The starting design was an antibody Fv that sat across a glycine-rich loop and the neighbouring helices of a bacterial cytochrome c domain-containing protein. Every structure and binding outcome here was predicted by a model, and none was measured in an assay.

The target sequence was: MKKVFSFIAIATVLGFSGFCTQAKADTNGKALYQAKCAACHGTNATGGVGPDIVGKSGEAVAKAIDKVPMMKSLKSSIGKADANEIGKYLQSLKK

The starting design was: VH: EVQLQQSGAELVKPGASVKLSCTASGFTFTDKVFHWVKQRPEQGLEWIGRIRLKRGLIKYDPKFQGKATITADTSSNSAYLQLSSLTSEDTAVYYCSRPNSPYTPEYWGQGTLVTVSA VL: DIQMTQSPSSLSASLGGKVTITCKASQDLYFSVAWYQHKPGKGPRLLIHYNDKLAPGIPSRFSGSGSGRDYSFSISNLEPEDIATYYCLQQSDVDTFGGGTKLEIK

A model of the two together, with the target as the first chain:
Amino acid sequence: MKKVFSFIAIATVLGFSGFCTQAKADTNGKALYQAKCAACHGTNATGGVGPDIVGKSGEAVAKAIDKVPMMKSLKSSIGKADANEIGKYLQSLKK
Amino acid sequence: EVQLQQSGAELVKPGASVKLSCTASGFTFTDKVFHWVKQRPEQGLEWIGRIRLKRGLIKYDPKFQGKATITADTSSNSAYLQLSSLTSEDTAVYYCSRPNSPYTPEYWGQGTLVTVSA
Amino acid sequence: DIQMTQSPSSLSASLGGKVTITCKASQDLYFSVAWYQHKPGKGPRLLIHYNDKLAPGIPSRFSGSGSGRDYSFSISNLEPEDIATYYCLQQSDVDTFGGGTKLEIK
Repeated sequence: MKKVFSFIAIATVLGFSGFCTQAKADTNGKALYQAKCAACHGTNATGGVGPDIVGKSGEAVAKAIDKVPMMKSLKSSIGKADANEIGKYLQSLKK
Repeated sequence: EVQLQQSGAELVKPGASVKLSCTASGFTFTDKVFHWVKQRPEQGLEWIGRIRLKRGLIKYDPKFQGKATITADTSSNSAYLQLSSLTSEDTAVYYCSRPNSPYTPEYWGQGTLVTVSA
Repeated sequence: DIQMTQSPSSLSASLGGKVTITCKASQDLYFSVAWYQHKPGKGPRLLIHYNDKLAPGIPSRFSGSGSGRDYSFSISNLEPEDIATYYCLQQSDVDTFGGGTKLEIK
């Protein structure tokens, strides 16, 4: 009579990340802002390396991406619809 | 013409405080930011901090927390650097600088020599 | 805080030659590196910004490159007026200069 118990390596420690539901291709402006803009403009859009942009419209965002040298690399990853969603978020930060 | 005019040289005693000024003119870039930089021959350039005038938001290098106080006066387009509890390590040239469009400090004042001597 | 390790601290080169100066960041940079020339009695002069773009009025014999943590700056066709100390600057929440490189020309 032989009982063999294989020990199981548990790697669950690495599984606590990445559980977010996938946003649509046109995710809300807050998520786009935090992913693409916050490193330079600050978490609250009040400025960092880059200027304070609280209250900027989607039109202003799109124009800045087109004209500002440091932001031109975003043009390929931020379309007009994305810029509009970011603008809605930035305008929501005004009270 | 773009200019950053700094206040004149200072000779001060240890333990005192000093307040340096920087006034900007001729800038067209609407994001008004002033940077302060310390220059000692042995230590090179050290960034002290910046102030963005729109909300008065200030960021310091942690090494200068408690030593430096940055303020500004939007109406005169000026920034100020106050240094407190002066020691010989504060003897340096202090520069103000501003970006113009590329966000990187591009225009520099002439520098202000601060000499701390007993 | 992000540390910028600049190498070498000094160097000497011949007129018409080429030199390369490096800066290594203690972590990946999400913004860019700038390069400055500093001469005694004058404010720093911006040479390169956005890692590899010439500042206005700067001759093309100055160049920059790099990404992540590793950044380089070169001067080709060295001229006597290039005698100076050179600094990298990283910009983030807290900006940081490299330690500087003193260039002499023989």

Numbering ran sequentially along each chain. Heavy-chain R50 and R52 hydrogen-bonded to the target's backbone at G48, with R52 also reaching G50, while heavy-chain K54 and R55 formed salt bridges with target D52. Heavy-chain Y103 lay against target G50, P51, V68 and M70. Light-chain Y30, F31, Y50 and Q91 together covered target A39, C40, V49, P69 and M70. This design was the first template, and any mutant that outperformed the template replaced it.

The first mutant combined heavy-chain Y103->D and P105->L, and predicted binding was greatly reduced. The antibody could no longer be placed reliably. P105 had made no steady contact, so the likelier cause was putting a short, charged side chain where a ring had covered a largely nonpolar patch.

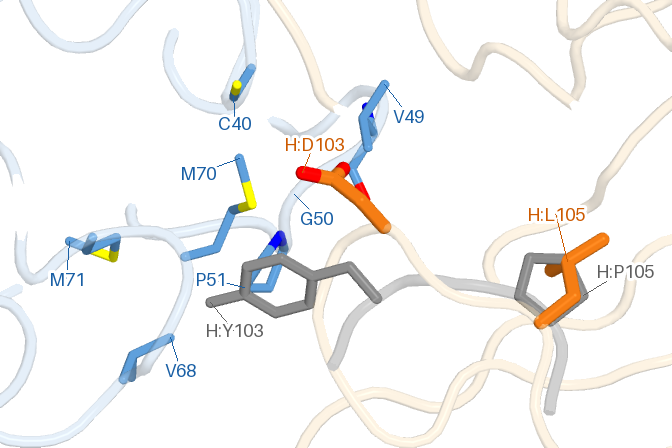
Heavy-chain Y103->D and P105->L are overlaid on the template's pose near target P51, V68 and M70, with old side chains gray, new ones orange and target residues blue. These views use one predicted model apiece and draw its polar contacts as dashes; the text counts only contacts that most of the models share.

Heavy-chain R52->I with R55->Q underperformed badly in silico, giving no dependable pose. Isoleucine had no side-chain donors for the backbone of target G48 and G50, and glutamine had no charge to pair with target D52. Either loss could have been responsible.

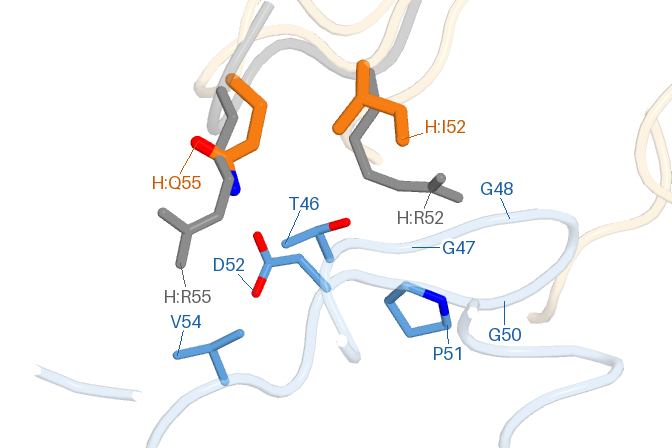
Heavy-chain R52->I and R55->Q are overlaid on the template's pose beside target G48, G50 and D52.

Pairing heavy-chain R55->H with Y103->I sharply reduced predicted binding and left the pose uncertain. The shorter, mostly neutral histidine probably could not keep the salt bridge to target D52, and isoleucine offered less surface to span target P51 and M70.

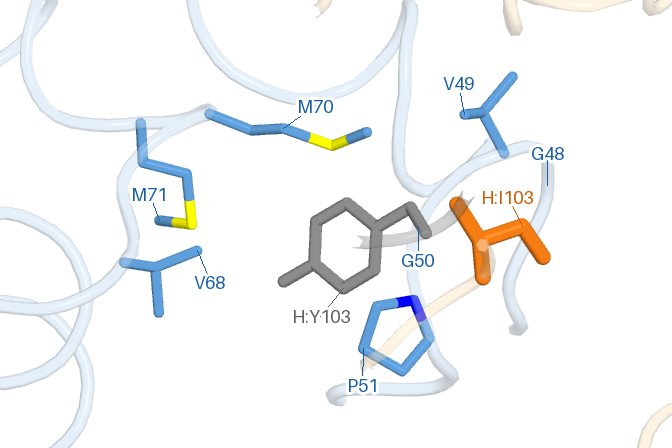
Heavy-chain Y103->I is shown with target G50, P51, V68 and M70.

Heavy-chain Y103->I then came with light-chain S32->E, and this mutant underperformed by a wide margin in silico. No reliable complex emerged. Besides removing the ring, it put a charge where serine had grazed the nonpolar target M70, so both substitutions were suspects.

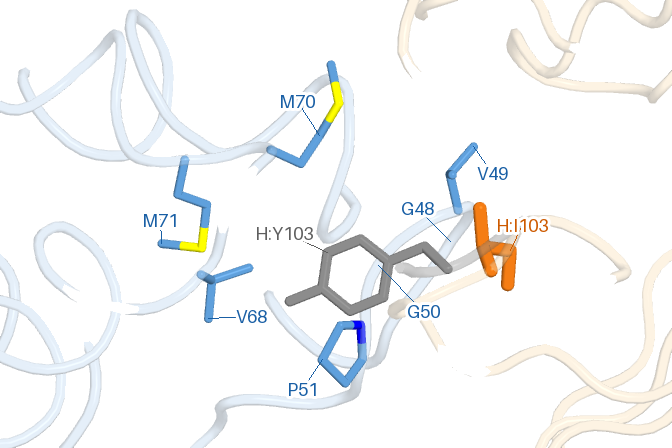
Heavy-chain Y103->I is overlaid on the template's pose among target V49, P51 and M70.

With heavy-chain R55->I and light-chain Y50->S, predicted binding was greatly reduced, and the model could not settle on a placement. The arginine had touched target T46 and paired with D52, while the tyrosine had rested on target P69 and M70. Both sides of the interface were plausibly weakened at once.

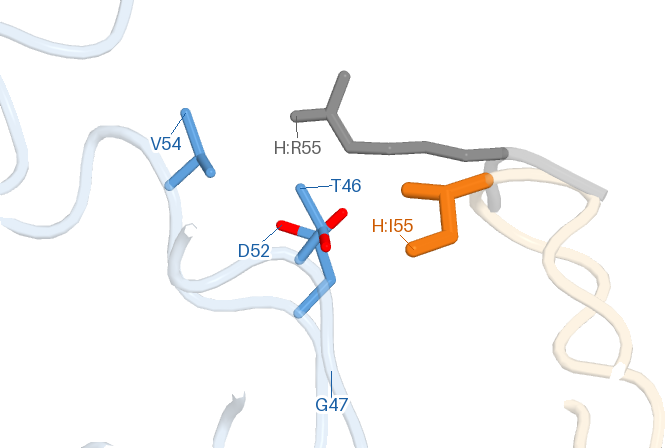
Heavy-chain R55->I is overlaid on the template's pose near target T46, D52 and V54.

Heavy-chain L57->V with light-chain Y50->F improved predicted binding, and both were carried forward. Valine only brushed target T46, where leucine had made fuller contact. Phenylalanine kept target M70 but let go of P69, and heavy-chain Y103 lost its contact with target M70. These losses did not explain the gain.

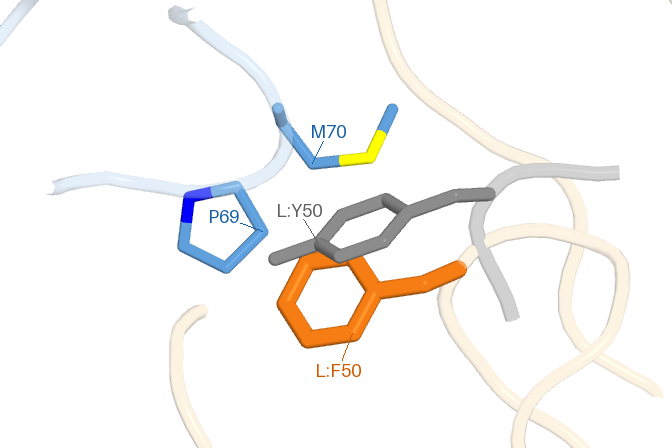
Light-chain Y50->F is shown beside target P69 and M70.

Next came heavy-chain R50->K and R55->H, which severely underperformed the new template in silico and yielded no trustworthy pose. R50 had bonded to the backbone of target G48, and R55 had lain along target T46, D52 and V54 with its salt bridge intact. Lysine preserved a positive charge, but neither replacement had arginine's flat, hydrogen-bonding tip, which may have mattered.

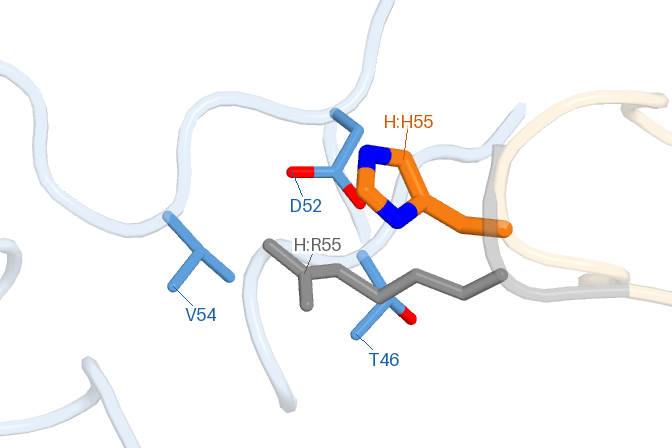
Heavy-chain R55->H is overlaid on the template's pose with target T46, D52 and V54.

The mutant carrying light-chain Y30->P and S92->I outperformed the template in silico and replaced it. Proline kept only a trace of tyrosine's contact with target A39. Isoleucine skimmed target A39 and C40, whereas serine had skimmed V49. Elsewhere, heavy-chain Y103 gained target V49, and light-chain S32 lost target M70. The loops may have settled more favorably, though the contacts gave no clear reason.

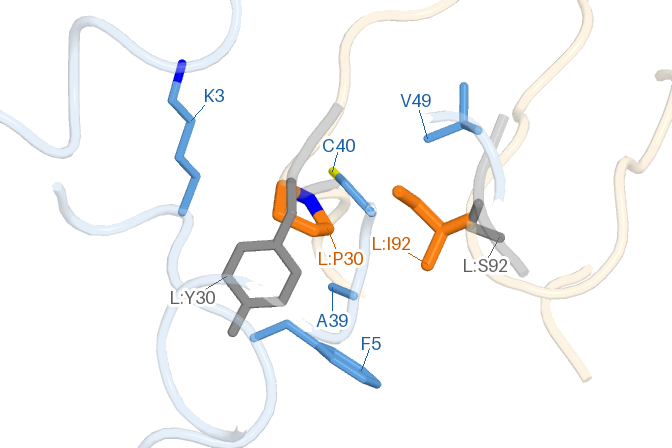
Light-chain Y30->P and S92->I are shown with target A39, C40 and V49.

Heavy-chain Y103->S with light-chain I92->T reduced predicted binding. Serine hydrogen-bonded to the backbone of target V49 but gave up target P51 and M70, although heavy-chain P102 picked up the latter. Threonine, like isoleucine, stayed at the fringe. The new hydrogen bonds apparently did not repay the lost aromatic surface.

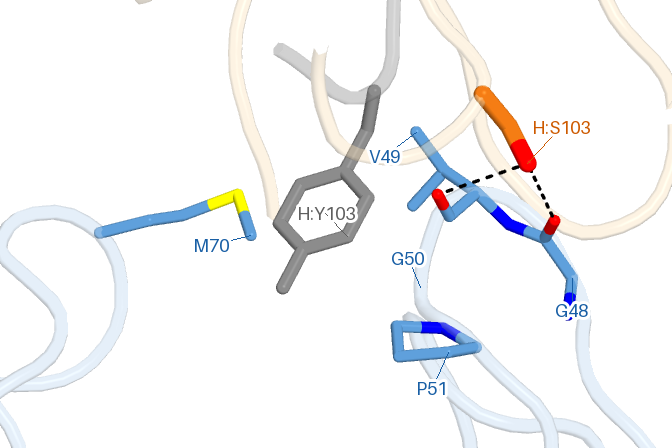
Heavy-chain Y103->S is shown near target V49, P51 and M70.

On its own, the reversion light-chain F50->Y underperformed in silico. Tyrosine kept target M70 and regained P69, while heavy-chain V57 slipped away from target T46. The only chemical difference was a hydroxyl, perhaps costly to shield from water beside these nonpolar residues. This suggested that phenylalanine had contributed to the earlier gain.

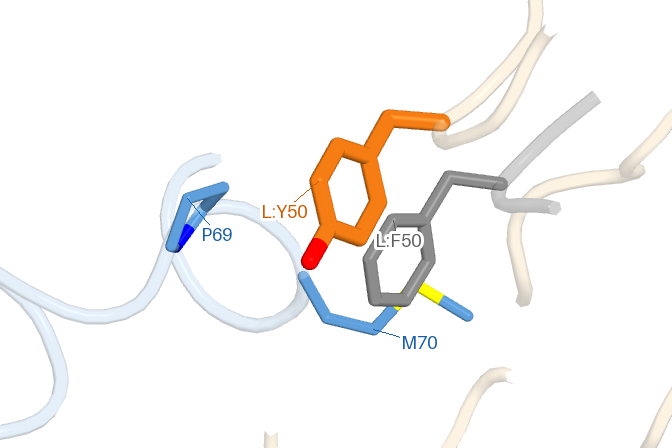
Light-chain F50->Y is shown against target P69 and M70.

When heavy-chain D31->M and R50->Q came together, predicted binding was greatly reduced. The old residues had touched target P51 and G48 respectively, and neither newcomer found a lasting partner. The pose shifted, and heavy-chain R52 leaned onto target G48 while losing its hydrogen bond to G50. One or both original residues probably helped keep the antibody aligned on the loop.

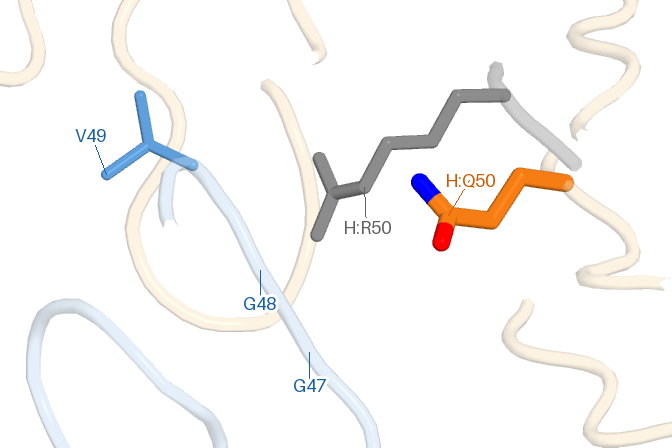
Heavy-chain R50->Q is shown beside target G47, G48 and V49.

The single substitution light-chain S32->P improved predicted binding and joined the template. Serine had by then no consistent contact, whereas proline rested against target M70. Heavy-chain P102 also reached that methionine, although heavy-chain V57 lost target T46. A small, rigid, nonpolar ring seemed a good neighbour for methionine, and it may also have steadied the light-chain loop.

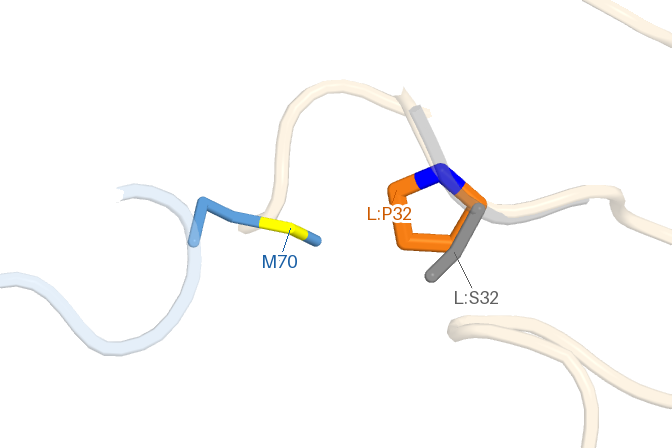
Light-chain S32->P is shown next to target M70.

Heavy-chain P102->M with Y103->W outperformed that template in silico, and both were kept. Methionine added target P69 to the existing M70 contact. Where tyrosine had been touching target V49 and P51, tryptophan also reached H41, G50, V68, M70 and M71. Its larger ring system plausibly filled the space between loop and helices, though this mutant could not divide the credit between its substitutions.

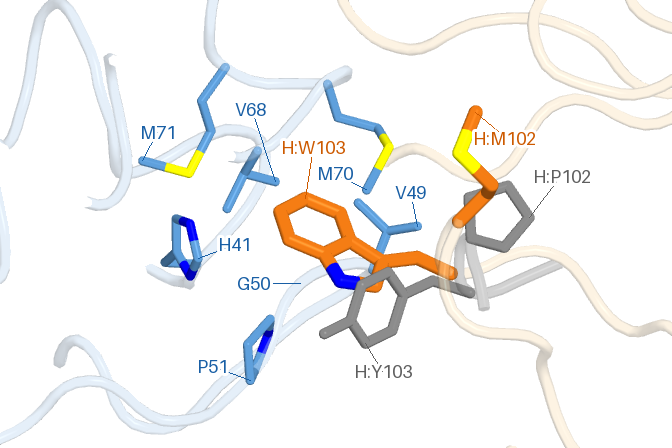
Heavy-chain P102->M and Y103->W are shown among target H41, V49, P51, V68, M70 and M71.

For heavy-chain R52->K with V57->S, predicted binding was reduced. Lysine kept the backbone hydrogen bonds to target G48 and G50, but lay against G47 and G48 instead of G47 and P51. Serine added a bond to the backbone of target T46, which valine had merely grazed. The lost proline contact may have mattered more than this extra hydrogen bond.

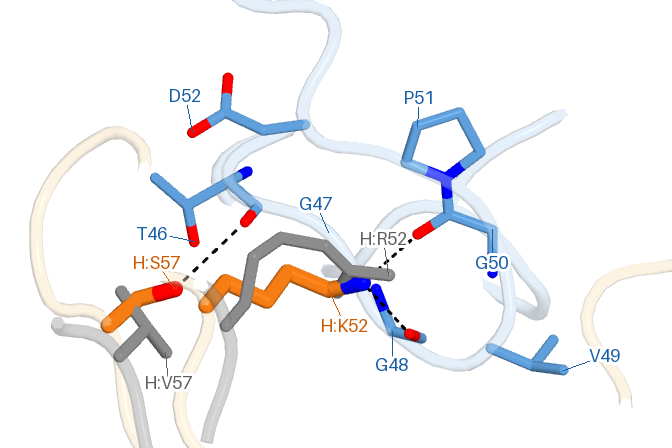
Heavy-chain R52->K and V57->S are shown with target T46, G48, G50 and P51.

Heavy-chain R50->W with R52->I underperformed drastically in silico, with no credible placement. Both arginines had hydrogen-bonded to the target's glycine-rich loop. Bulky, largely nonpolar side chains were presumably poor partners for its exposed backbone carbonyls.

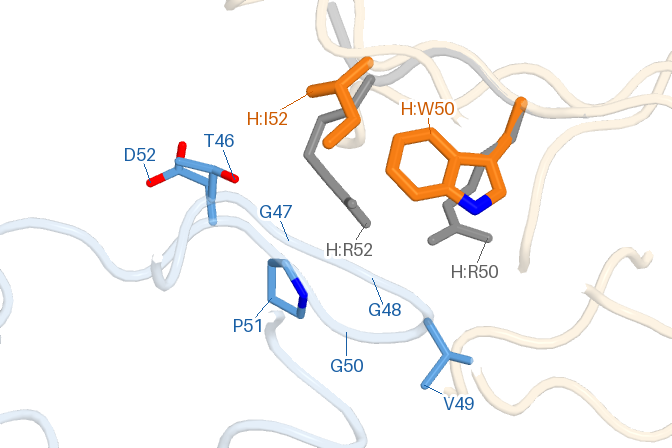
Heavy-chain R50->W and R52->I are overlaid on the template's pose near target G47, G48, G50 and P51.

Combining heavy-chain W103->I with light-chain F50->Y greatly reduced predicted binding. Of tryptophan's broad footprint, isoleucine retained only target V49, while tyrosine kept target M70 but not P69. Light-chain P32 gained target M70, but heavy-chain R50 lost its bond to target G48, heavy-chain M102 lost target P69, and light-chain F31 lost target C40. The loosening seemed to spread across the interface.

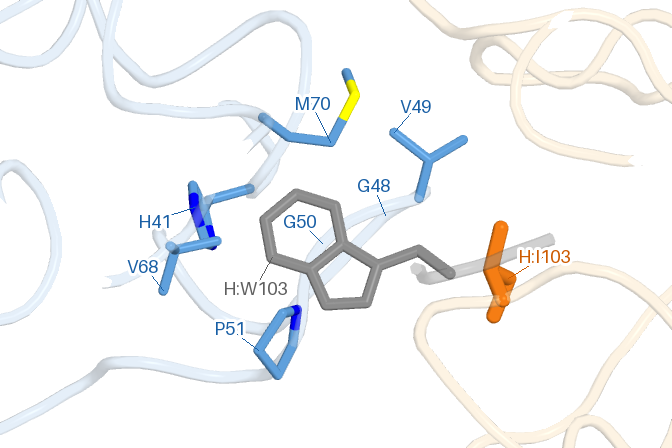
Heavy-chain W103->I is shown with target H41, V49, P51 and M70.

Heavy-chain W103->I alone also underperformed by a large margin in silico, so that substitution was sufficient for a severe loss. Isoleucine again touched only target V49, and light-chain P32 again gained target M70. Heavy-chain R50 lost its backbone bond, while heavy-chain R52 and M102 lost target P51 and P69 respectively. Tryptophan evidently did more than cover surface, perhaps holding its neighbours in position too.

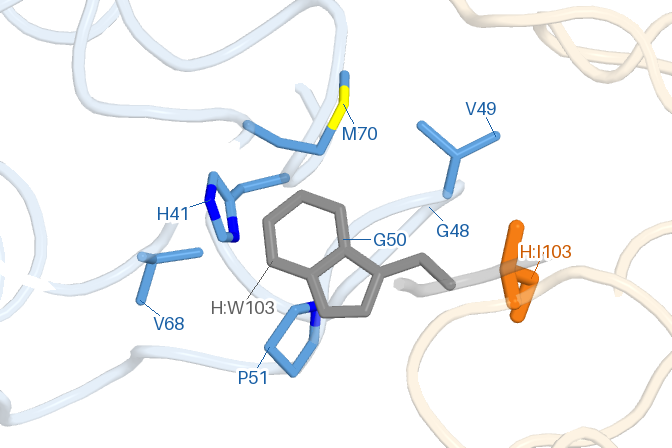
Heavy-chain W103->I is shown among target V49, P51, V68 and M70.

The best design overall was therefore the template that had gained heavy-chain P102->M and Y103->W. It also carried heavy-chain L57->V and light-chain Y30->P, S32->P, Y50->F and S92->I. Its modelled interface was confident, and it far outperformed the starting design in silico.

Its sequence was: VH: EVQLQQSGAELVKPGASVKLSCTASGFTFTDKVFHWVKQRPEQGLEWIGRIRLKRGVIKYDPKFQGKATITADTSSNSAYLQLSSLTSEDTAVYYCSRPNSMWTPEYWGQGTLVTVSA VL: DIQMTQSPSSLSASLGGKVTITCKASQDLPFPVAWYQHKPGKGPRLLIHFNDKLAPGIPSRFSGSGSGRDYSFSISNLEPEDIATYYCLQQIDVDTFGGGTKLEIK

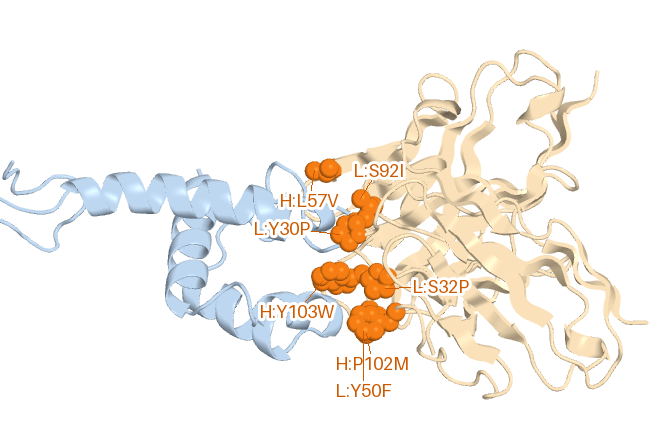
The final complex is shown with the target pale blue, the binder pale orange and the side chains that differ from the start as orange spheres.

So what did this target want from a binder? The predictions favored a large aromatic at heavy-chain position 103, with tryptophan in the best design bridging the target's loop and helices. Around target P69 and M70 they favored nonpolar side chains: light-chain F50 over tyrosine, light-chain P32 over serine and, alongside the tryptophan, heavy-chain M102. Light-chain F31 and Q91 covered target V49, but were never varied.

On the polar side, the predictions favored keeping heavy-chain R50 and R52 against the glycine-rich backbone, and heavy-chain R55, beside the untested K54, against target D52. Those arginines were never changed alone, but every mutant lacking one underperformed in silico. The things to avoid were replacing them, putting a small, branched or charged residue at heavy-chain position 103, and giving up broad nonpolar contact for an extra hydrogen bond.